# Mutating a minibinder against an archaeal sulfur carrier protein

A surface made of strands, loops and a glycine-rich tail poses a mixed chemical problem. Greasy side chains lie beside charges and exposed backbone, and a binder that covers them must compensate for the water it displaces. Here that surface belonged to the molybdopterin synthase sulfur carrier subunit of an unclassified Candidatus Bathyarchaeota archaeon, and the binder was an 89-residue helical miniprotein. Every structure and outcome below reflects a computer model's view of the interface, with nothing measured at the bench.

Target sequence: MINVTVKFFTTLREITGTRERTIEIGEETMVEEVLDKLREEYGKAFEEYVYEKDGKQLSSGLQFLVDGRNIFTISGQKTKLSQNSVLAIIPPIEGGFTA

Starting binder: SLEKEIEEFIEFYEKNIKNPKYRKKIFIEFMRLLQKIAKNPELAKKYAEKLIKIYMGLMKFAKSEDIDPDYREMLFLLIMDLFLGLLNQ

Modelled complex:
Amino acid sequence: MINVTVKFFTTLREITGTRERTIEIGEETMVEEVLDKLREEYGKAFEEYVYEKDGKQLSSGLQFLVDGRNIFTISGQKTKLSQNSVLAIIPPIEGGFTA
Amino acid sequence: SLEKEIEEFIEFYEKNIKNPKYRKKIFIEFMRLLQKIAKNPELAKKYAEKLIKIYMGLMKFAKSEDIDPDYREMLFLLIMDLFLGLLNQ
Repeated sequence: MINVTVKFFTTLREITGTRERTIEIGEETMVEEVLDKLREEYGKAFEEYVYEKDGKQLSSGLQFLVDGRNIFTISGQKTKLSQNSVLAIIPPIEGGFTA
Repeated sequence: SLEKEIEEFIEFYEKNIKNPKYRKKIFIEFMRLLQKIAKNPELAKKYAEKLIKIYMGLMKFAKSEDIDPDYREMLFLLIMDLFLGLLNQ
């Protein structure tokens, strides 16, 4: 068993009620399994924000970083997690000026 | 083009960073720009030094400007993603 911390920002912090969550998982656990666990716990609001309409692909508007690295430069949802890994889910940054 | 956006942002930053009125907007636009650059390793490499210097300049205002802690942490993570991406080239 290993411990992984998931960090939530802005809308995800509101959906989950917390800035971060530490969970205990198996040593061969992948990002998709962690996200499935969170989906089950936090429900439809989490699912609709994090996943595309098919409920399988991750929203292209979000960045998923494992220990600072974008998972799509590793193995995407199949990226394996290690002891004390941090999964940060960064939402699209809204606002700013229009040129 | 993304390269044009980067150059326009750098110019906006240099012109306006000393004016507190624009600092929050600069934070937001910088983070949006970093999210786009993350998908373009060539431009990330080309502009890395300037982007890091801008990050360092913005961080001196982060606490004093009451920037949301979420945004400060997200900016750090976005810069770390840029830096780590360059190390893996």

The binder faced the target with helices 2 and 4. All mutations were in the binder, and each mutant was compared with the parent sequence, meaning the best design up to that point.

## R32Q and M74R

Arg32, on helix 2, lay against the target's Ile93 and hydrogen-bonded to its Gly95 backbone. Met74, on helix 4, sat among the target's Phe9, Ile90, Pro91 and Ile93. If both were replaced, binding was predicted to be far poorer.

No reliable complex emerged. Burying a charge among nonpolar residues was a plausible cause, although R32Q could have contributed.

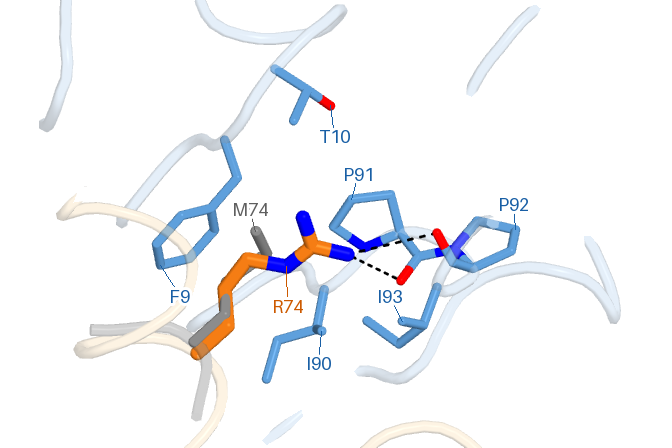
M74R near the target's Phe9, Ile90, Pro91 and Ile93, with the old side chain gray, the new one orange and target residues blue. The close-ups each come from a single predicted structure, whose polar contacts are dashed; the text counts only contacts that most of the models share.

## M31K, A38V and L84I

This mutant altered Met31, which rested on the target's Ile93; Ala38, which grazed its Gln63; and Leu84, which covered its Gly68 and Arg69. Predicted binding was greatly diminished.

The binder's position became too uncertain to assign contacts. A lysine beside Ile93 may have been costly, as may β-branched residues in helices.

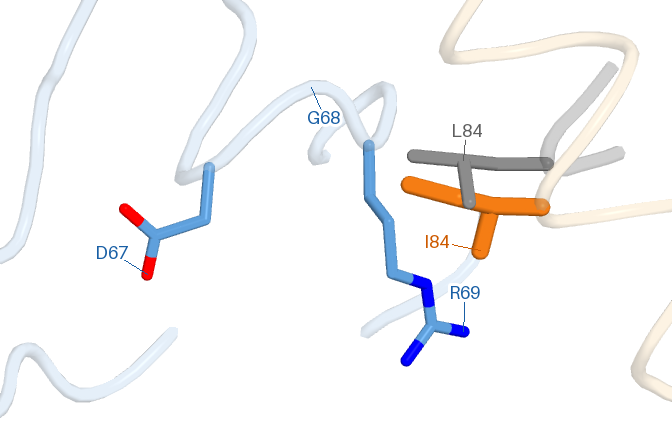
L84I beside the target's Asp67, Gly68 and Arg69.

## R32Q and L78F

Arg32, the neighbor of the target's Ile93 and Gly95, was now changed along with Leu78, which touched the target's Ile90. The prediction was that this mutant might well bind far less tightly than the parent sequence.

Again no dependable arrangement was found. Two collapses with R32Q cast suspicion on losing arginine's reach, but that mutation was never tested alone.

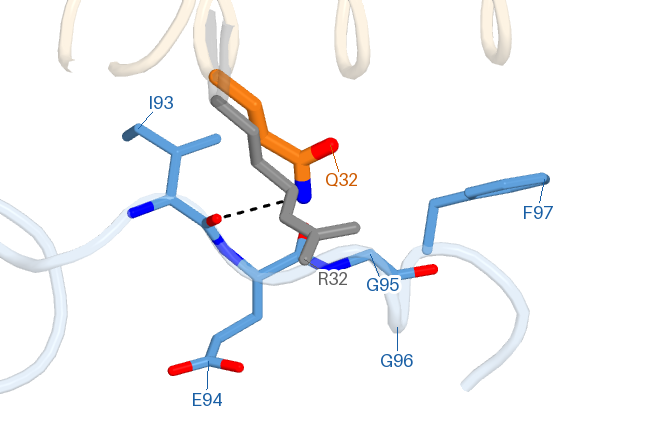
R32Q along the target's tail, from Ile93 to Phe97.

## F30M and D70E

Phe30 had no persistent target contact. Asp70 touched the target's Phe9, hydrogen-bonded to its Thr10 backbone and formed salt bridges with Arg13 and Arg19. The mutations rendered the binder neither more nor less potent in the prediction, and were not kept.

Glu70 exchanged the Arg19 bridge for packing against Thr10 and Arg13, and the binder's Phe12 met the target's Phe97. Met30 stayed off the interface. Gains and losses may have canceled.

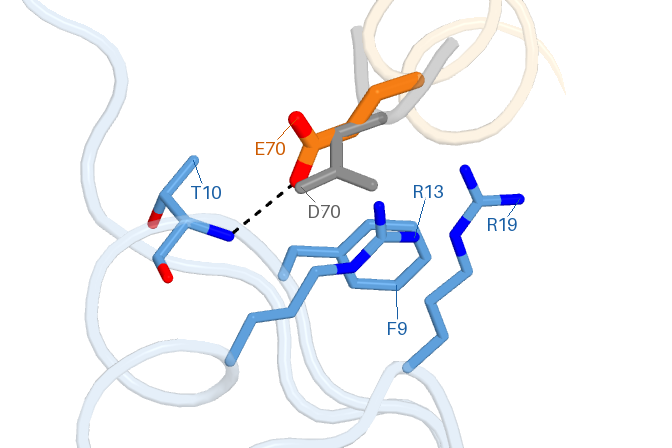
D70E among the target's Phe9, Thr10, Arg13 and Arg19.

## D70E and L86A

The same change to Asp70, with its bridges to the target's arginines, was paired with a change to Leu86, which lacked steady target contact. Grafting these onto the parent sequence improved its predicted grip, and both were carried forward.

Glu70 made the same contacts as in the preceding mutant, and Ala86 made no lasting ones. Contacts therefore did not explain the different outcome; an effect of position 30 or 86 within the binder was possible.

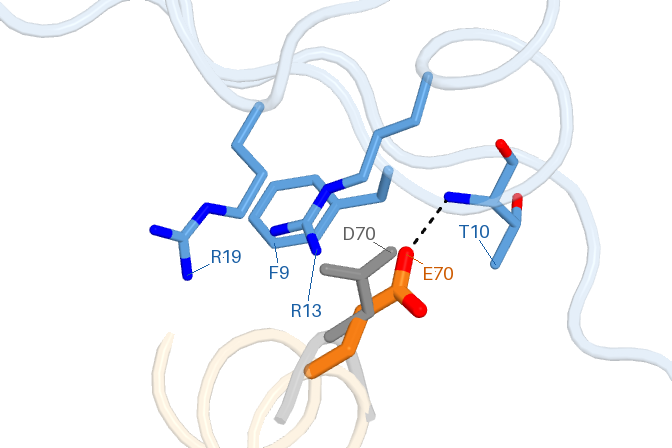
D70E facing the target's Thr10, Arg13 and Arg19.

## L77F and L84H

On helix 4, Leu77 touched the target's Phe9 and Ile90, while Leu84 lay over Gly68 and Arg69. With both mutations made, binding was expected to be better, and this mutant became the parent sequence.

Phe77 spread across the target's Lys7, Phe9, Val86 and Ala88, and His84 added a hydrogen bond to the Gly68 backbone. The binder's Met80 also reached Gly68, though Leu78 lost its packing on Ile90. A broad ring probably suited the sheet, but the credit could not be divided.

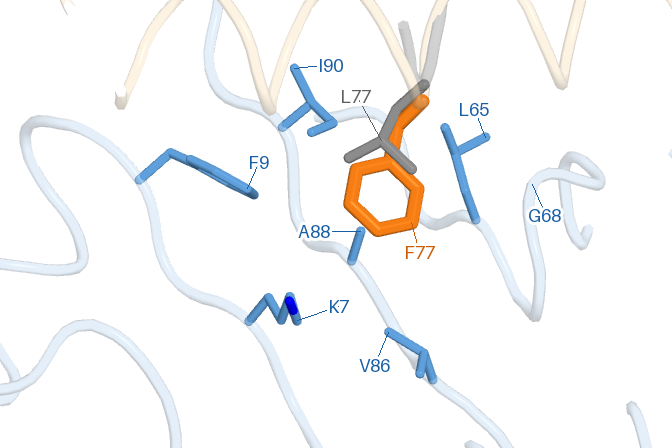
L77F over the target's Lys7, Phe9, Val86, Ala88 and Ile90.

## Q35W and H84F

This mutant changed Gln35, which hydrogen-bonded to the target's Gln63 and the backbone of Pro91 and Ile93, and His84, which bonded to the Gly68 backbone. Predicted binding was essentially unaffected, so the parent sequence stayed.

Trp35 covered the target's Gly61 to Gln63 and Ile90 to Pro92, hydrogen-bonding to the Ile90 and Pro91 backbone. The binder's Ala38 and Lys39 closed on Gln63, while Phe84 kept the packing without the hydrogen bond. Tryptophan's ring NH may have partly stood in for the glutamine amide.

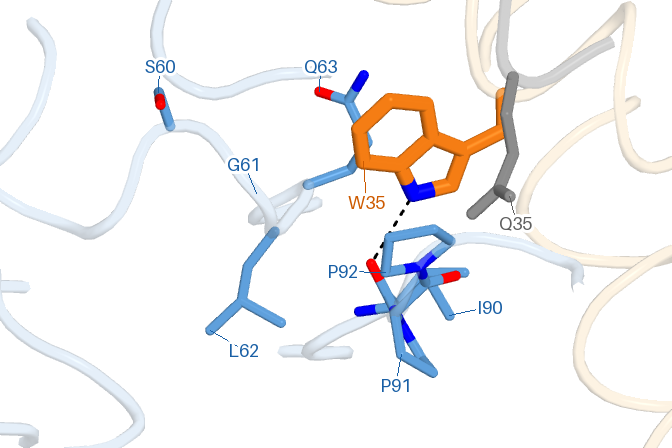
Q35W between the target's Ser60–Gln63 and Ile90–Pro92 segments.

## K25R and Q35F

Lys25 had no steady target contact in the parent sequence, whereas Gln35 bonded to the target's Gln63, Pro91 and Ile93. In the model, this mutant appeared likely to bind less tightly.

Arg25 found no partner. Phe35 covered the same residues as tryptophan but made no hydrogen bonds, suggesting that packing alone was insufficient here. Elsewhere, the binder's Lys39 bonded to the target's Ser60 backbone, and Tyr71 left Ile93.

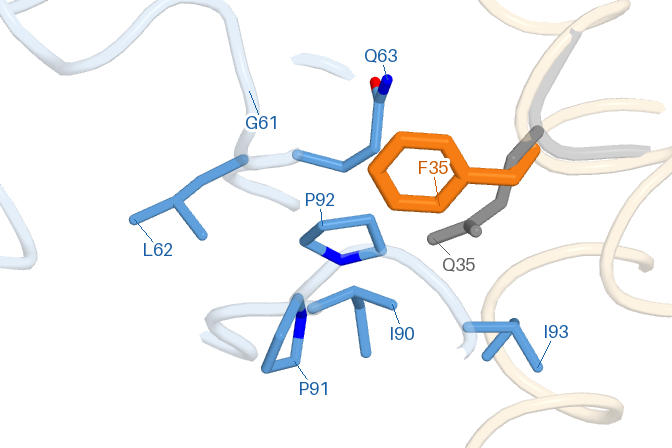
Q35F near the target's Gln63, Pro91 and Ile93.

## E8D and E73K

Glu8, on helix 1, was clear of the interface. Glu73 touched the target's Phe9 and formed salt bridges with Lys7 and Arg13. These mutations made the binder far less potent by prediction.

Lys73 still touched Phe9, but lost the bridges and approached the target's Arg19. Asp8 merely brushed the target's Phe97. Reversing a charge beside a basic patch was the likelier cause.

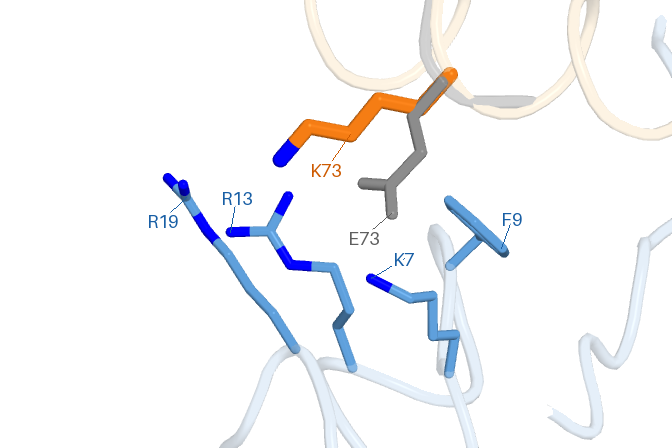
E73K among the target's Lys7, Phe9, Arg13 and Arg19.

## I28V, E29N and Y71A

Ile28 skimmed the target's Ile93 and Glu94, Glu29 lay against Phe97 and bonded to its backbone, and Tyr71 rested on Ile93. Introducing all three mutations tightened the computed grip, and they passed into the parent sequence.

Val28, Met31 and Ala71 now met the target's Phe97, and Ala71 also touched Ala99. The binder's Asp68 formed a backbone-to-backbone hydrogen bond with Ala99. Asn29 lost contact, Met74 left the target's Ile90, and Asp81 lost a bond to its Asn70. Smaller side chains may have made room for the tail between the helices.

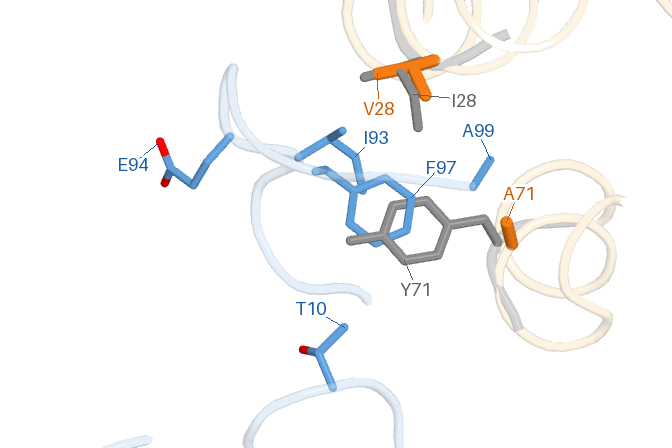
Y71A and I28V around the target's Ile93, Phe97 and Ala99.

## K24Y and M74S

Lys24 only grazed the target's Ala99, while Met74 nestled among Phe9, Pro91, Ile93 and Phe97. Once both were substituted, predicted binding was much poorer.

The model could not place the binder with confidence. Serine would probably leave a gap in this cluster, consistent with the arginine mutant in suggesting a need for a long nonpolar chain. An effect of Tyr24 remained possible.

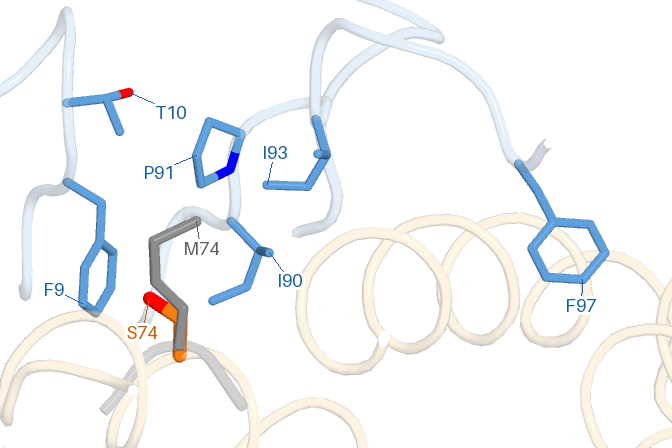
M74S amid the target's Phe9, Pro91, Ile93 and Phe97.

## K24R, Q35S and M74I

The residues examined here were Lys24, barely on the target's Ala99; Gln35, bonded to its Gln63, Pro91 and Ile93; and Met74, within the cluster around Phe9. Modeled binding was sharply reduced.

Arg24 made no lasting contact, Ser35 lost the hydrogen bonds, and Ile74 reached only Phe9 and Pro91. The binder's Arg32 and Asp68 also lost tail contacts. Being nonpolar may not have sufficed at position 74 without methionine's reach, though Q35S confounded that reading.

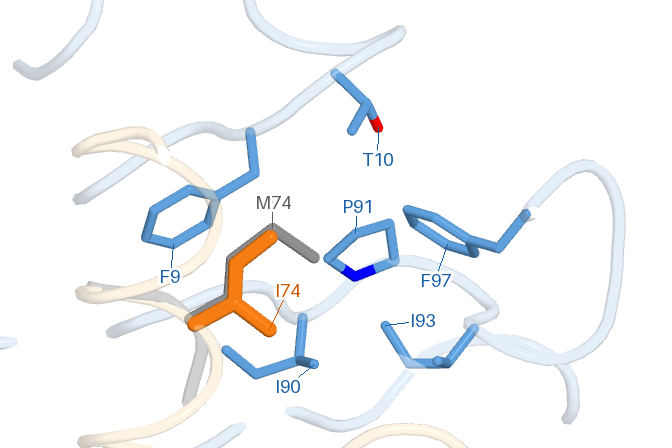
M74I with the target's Phe9, Pro91, Ile93 and Phe97.

## K24R and F77V

Lys24, at the fringe by the target's Ala99, was changed together with Phe77, which spanned Lys7, Phe9, Val86, Ala88 and Ile90. This mutant was predicted to bind far less tightly than the parent sequence.

Arg24 again had no steady partner. Val77 touched the target's Leu65, Ala88 and Ile90 but uncovered Lys7, Phe9 and Val86, while the binder's Asp68 and Met80 lost packing. Reduced coverage of the sheet probably contributed.

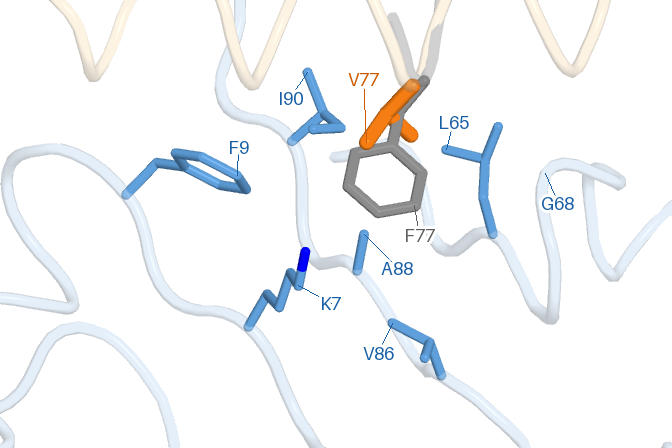
F77V above the target's Phe9, Leu65, Ala88 and Ile90.

## L78S and M80Q

Leu78 lightly touched the target's Gln63 and Ile90, and Met80 lay on Gly68. The two substitutions rendered the binder much less potent, according to the prediction.

Ser78 still grazed the target and Gln80 still covered Gly68, although the binder's His84 lost its packing there. These small shifts did not explain so large a drop; the polar residues may have disturbed the binder's own packing.

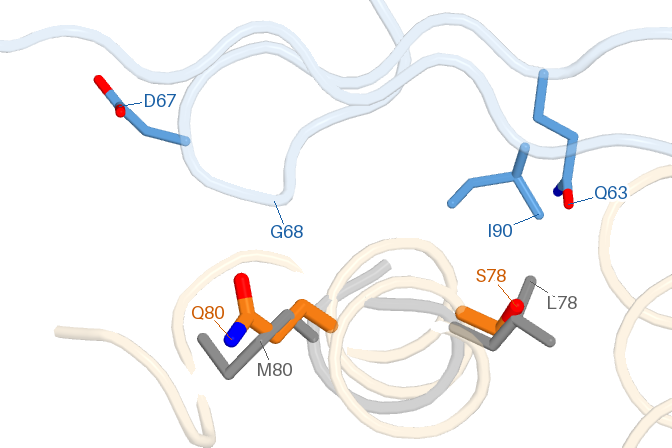
M80Q and L78S near the target's Gln63, Gly68 and Ile90.

## A38S, D66E and F77G

Ala38 brushed the target's Gln63, the loop residue Asp66 brushed its Ala99, and Phe77 covered the sheet around Phe9. Grafting in these mutations loosened the predicted grip.

Ser38 gained a hydrogen bond to Gln63, Glu66 lost contact, and Gly77 scarcely met the target's Leu65 and Gly68. Losing the ring probably hurt. The drop was smaller than with valine, but differing companion mutations prevented a direct comparison.

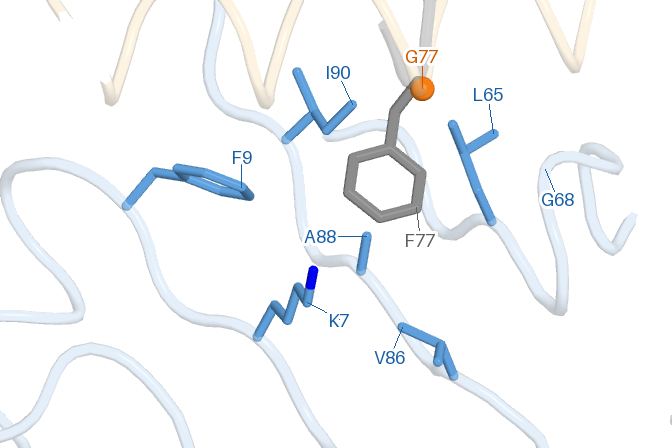
F77G opposite the target's Phe9, Leu65, Gly68 and Ala88.

## Q35L and A71V

Gln35 bonded to the target's Gln63 and the Pro91 and Ile93 backbone, and Ala71 sat against Phe97 and Ala99. With both replaced, binding was expected to be far poorer.

Leu35 retained only packing on Ile93. Val71 kept alanine's partners, but nearby contacts shifted: the binder's Ile67 took over from Asp68 against Ala99, and Glu70 lost packing on the target's Thr10. Lost hydrogen bonding at position 35 fitted the phenylalanine and serine mutants, though valine's bulk may also have mattered.

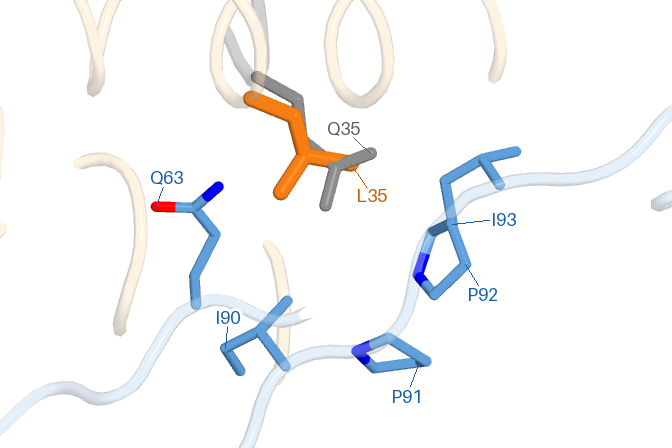
Q35L beside the target's Gln63, Pro91 and Ile93.

## What this target wants from a binder

The best design carried I28V, E29N, D70E, Y71A, L77F, L84H and L86A. Its interface was confidently modeled, and it was predicted to bind far better than the starting binder.

Final binder: SLEKEIEEFIEFYEKNIKNPKYRKKIFVNFMRLLQKIAKNPELAKKYAEKLIKIYMGLMKFAKSEDIDPEAREMLFFLIMDLFHGALNQ

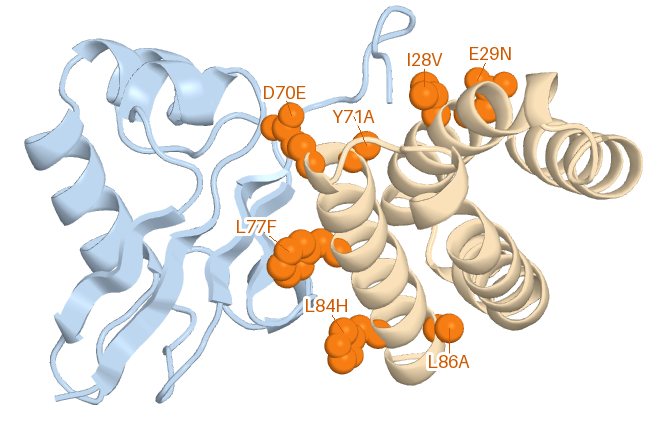
The whole final complex, with the target pale blue, the binder pale orange and side chains that differ from the start as orange spheres.

The predictions favored a nonpolar center, with flexible Met74 among the target's Phe9, Pro91, Ile93 and Phe97, and aromatic Phe77 across the sheet. Acidic residues at binder positions 70 and 73 complemented the target's Lys7 and Arg13. Position 35 appeared to need a long side chain able to donate hydrogen bonds to the backbone around Pro91, as glutamine and tryptophan did.

Along the target's tail, the favored design combined small Val28 and Ala71 near Phe97 with Met31 and Arg32 on Ile93. Met80 and His84 covered the Gly68 loop, although the histidine was not shown to be essential.

The predictions argued against a positive charge at 73, charged, short or β-branched replacements at 74, small residues at 77, short or purely nonpolar residues at 35, and polar residues at 78 and 80 together. Because every mutant combined mutations, these preferences remained inferences about individual positions.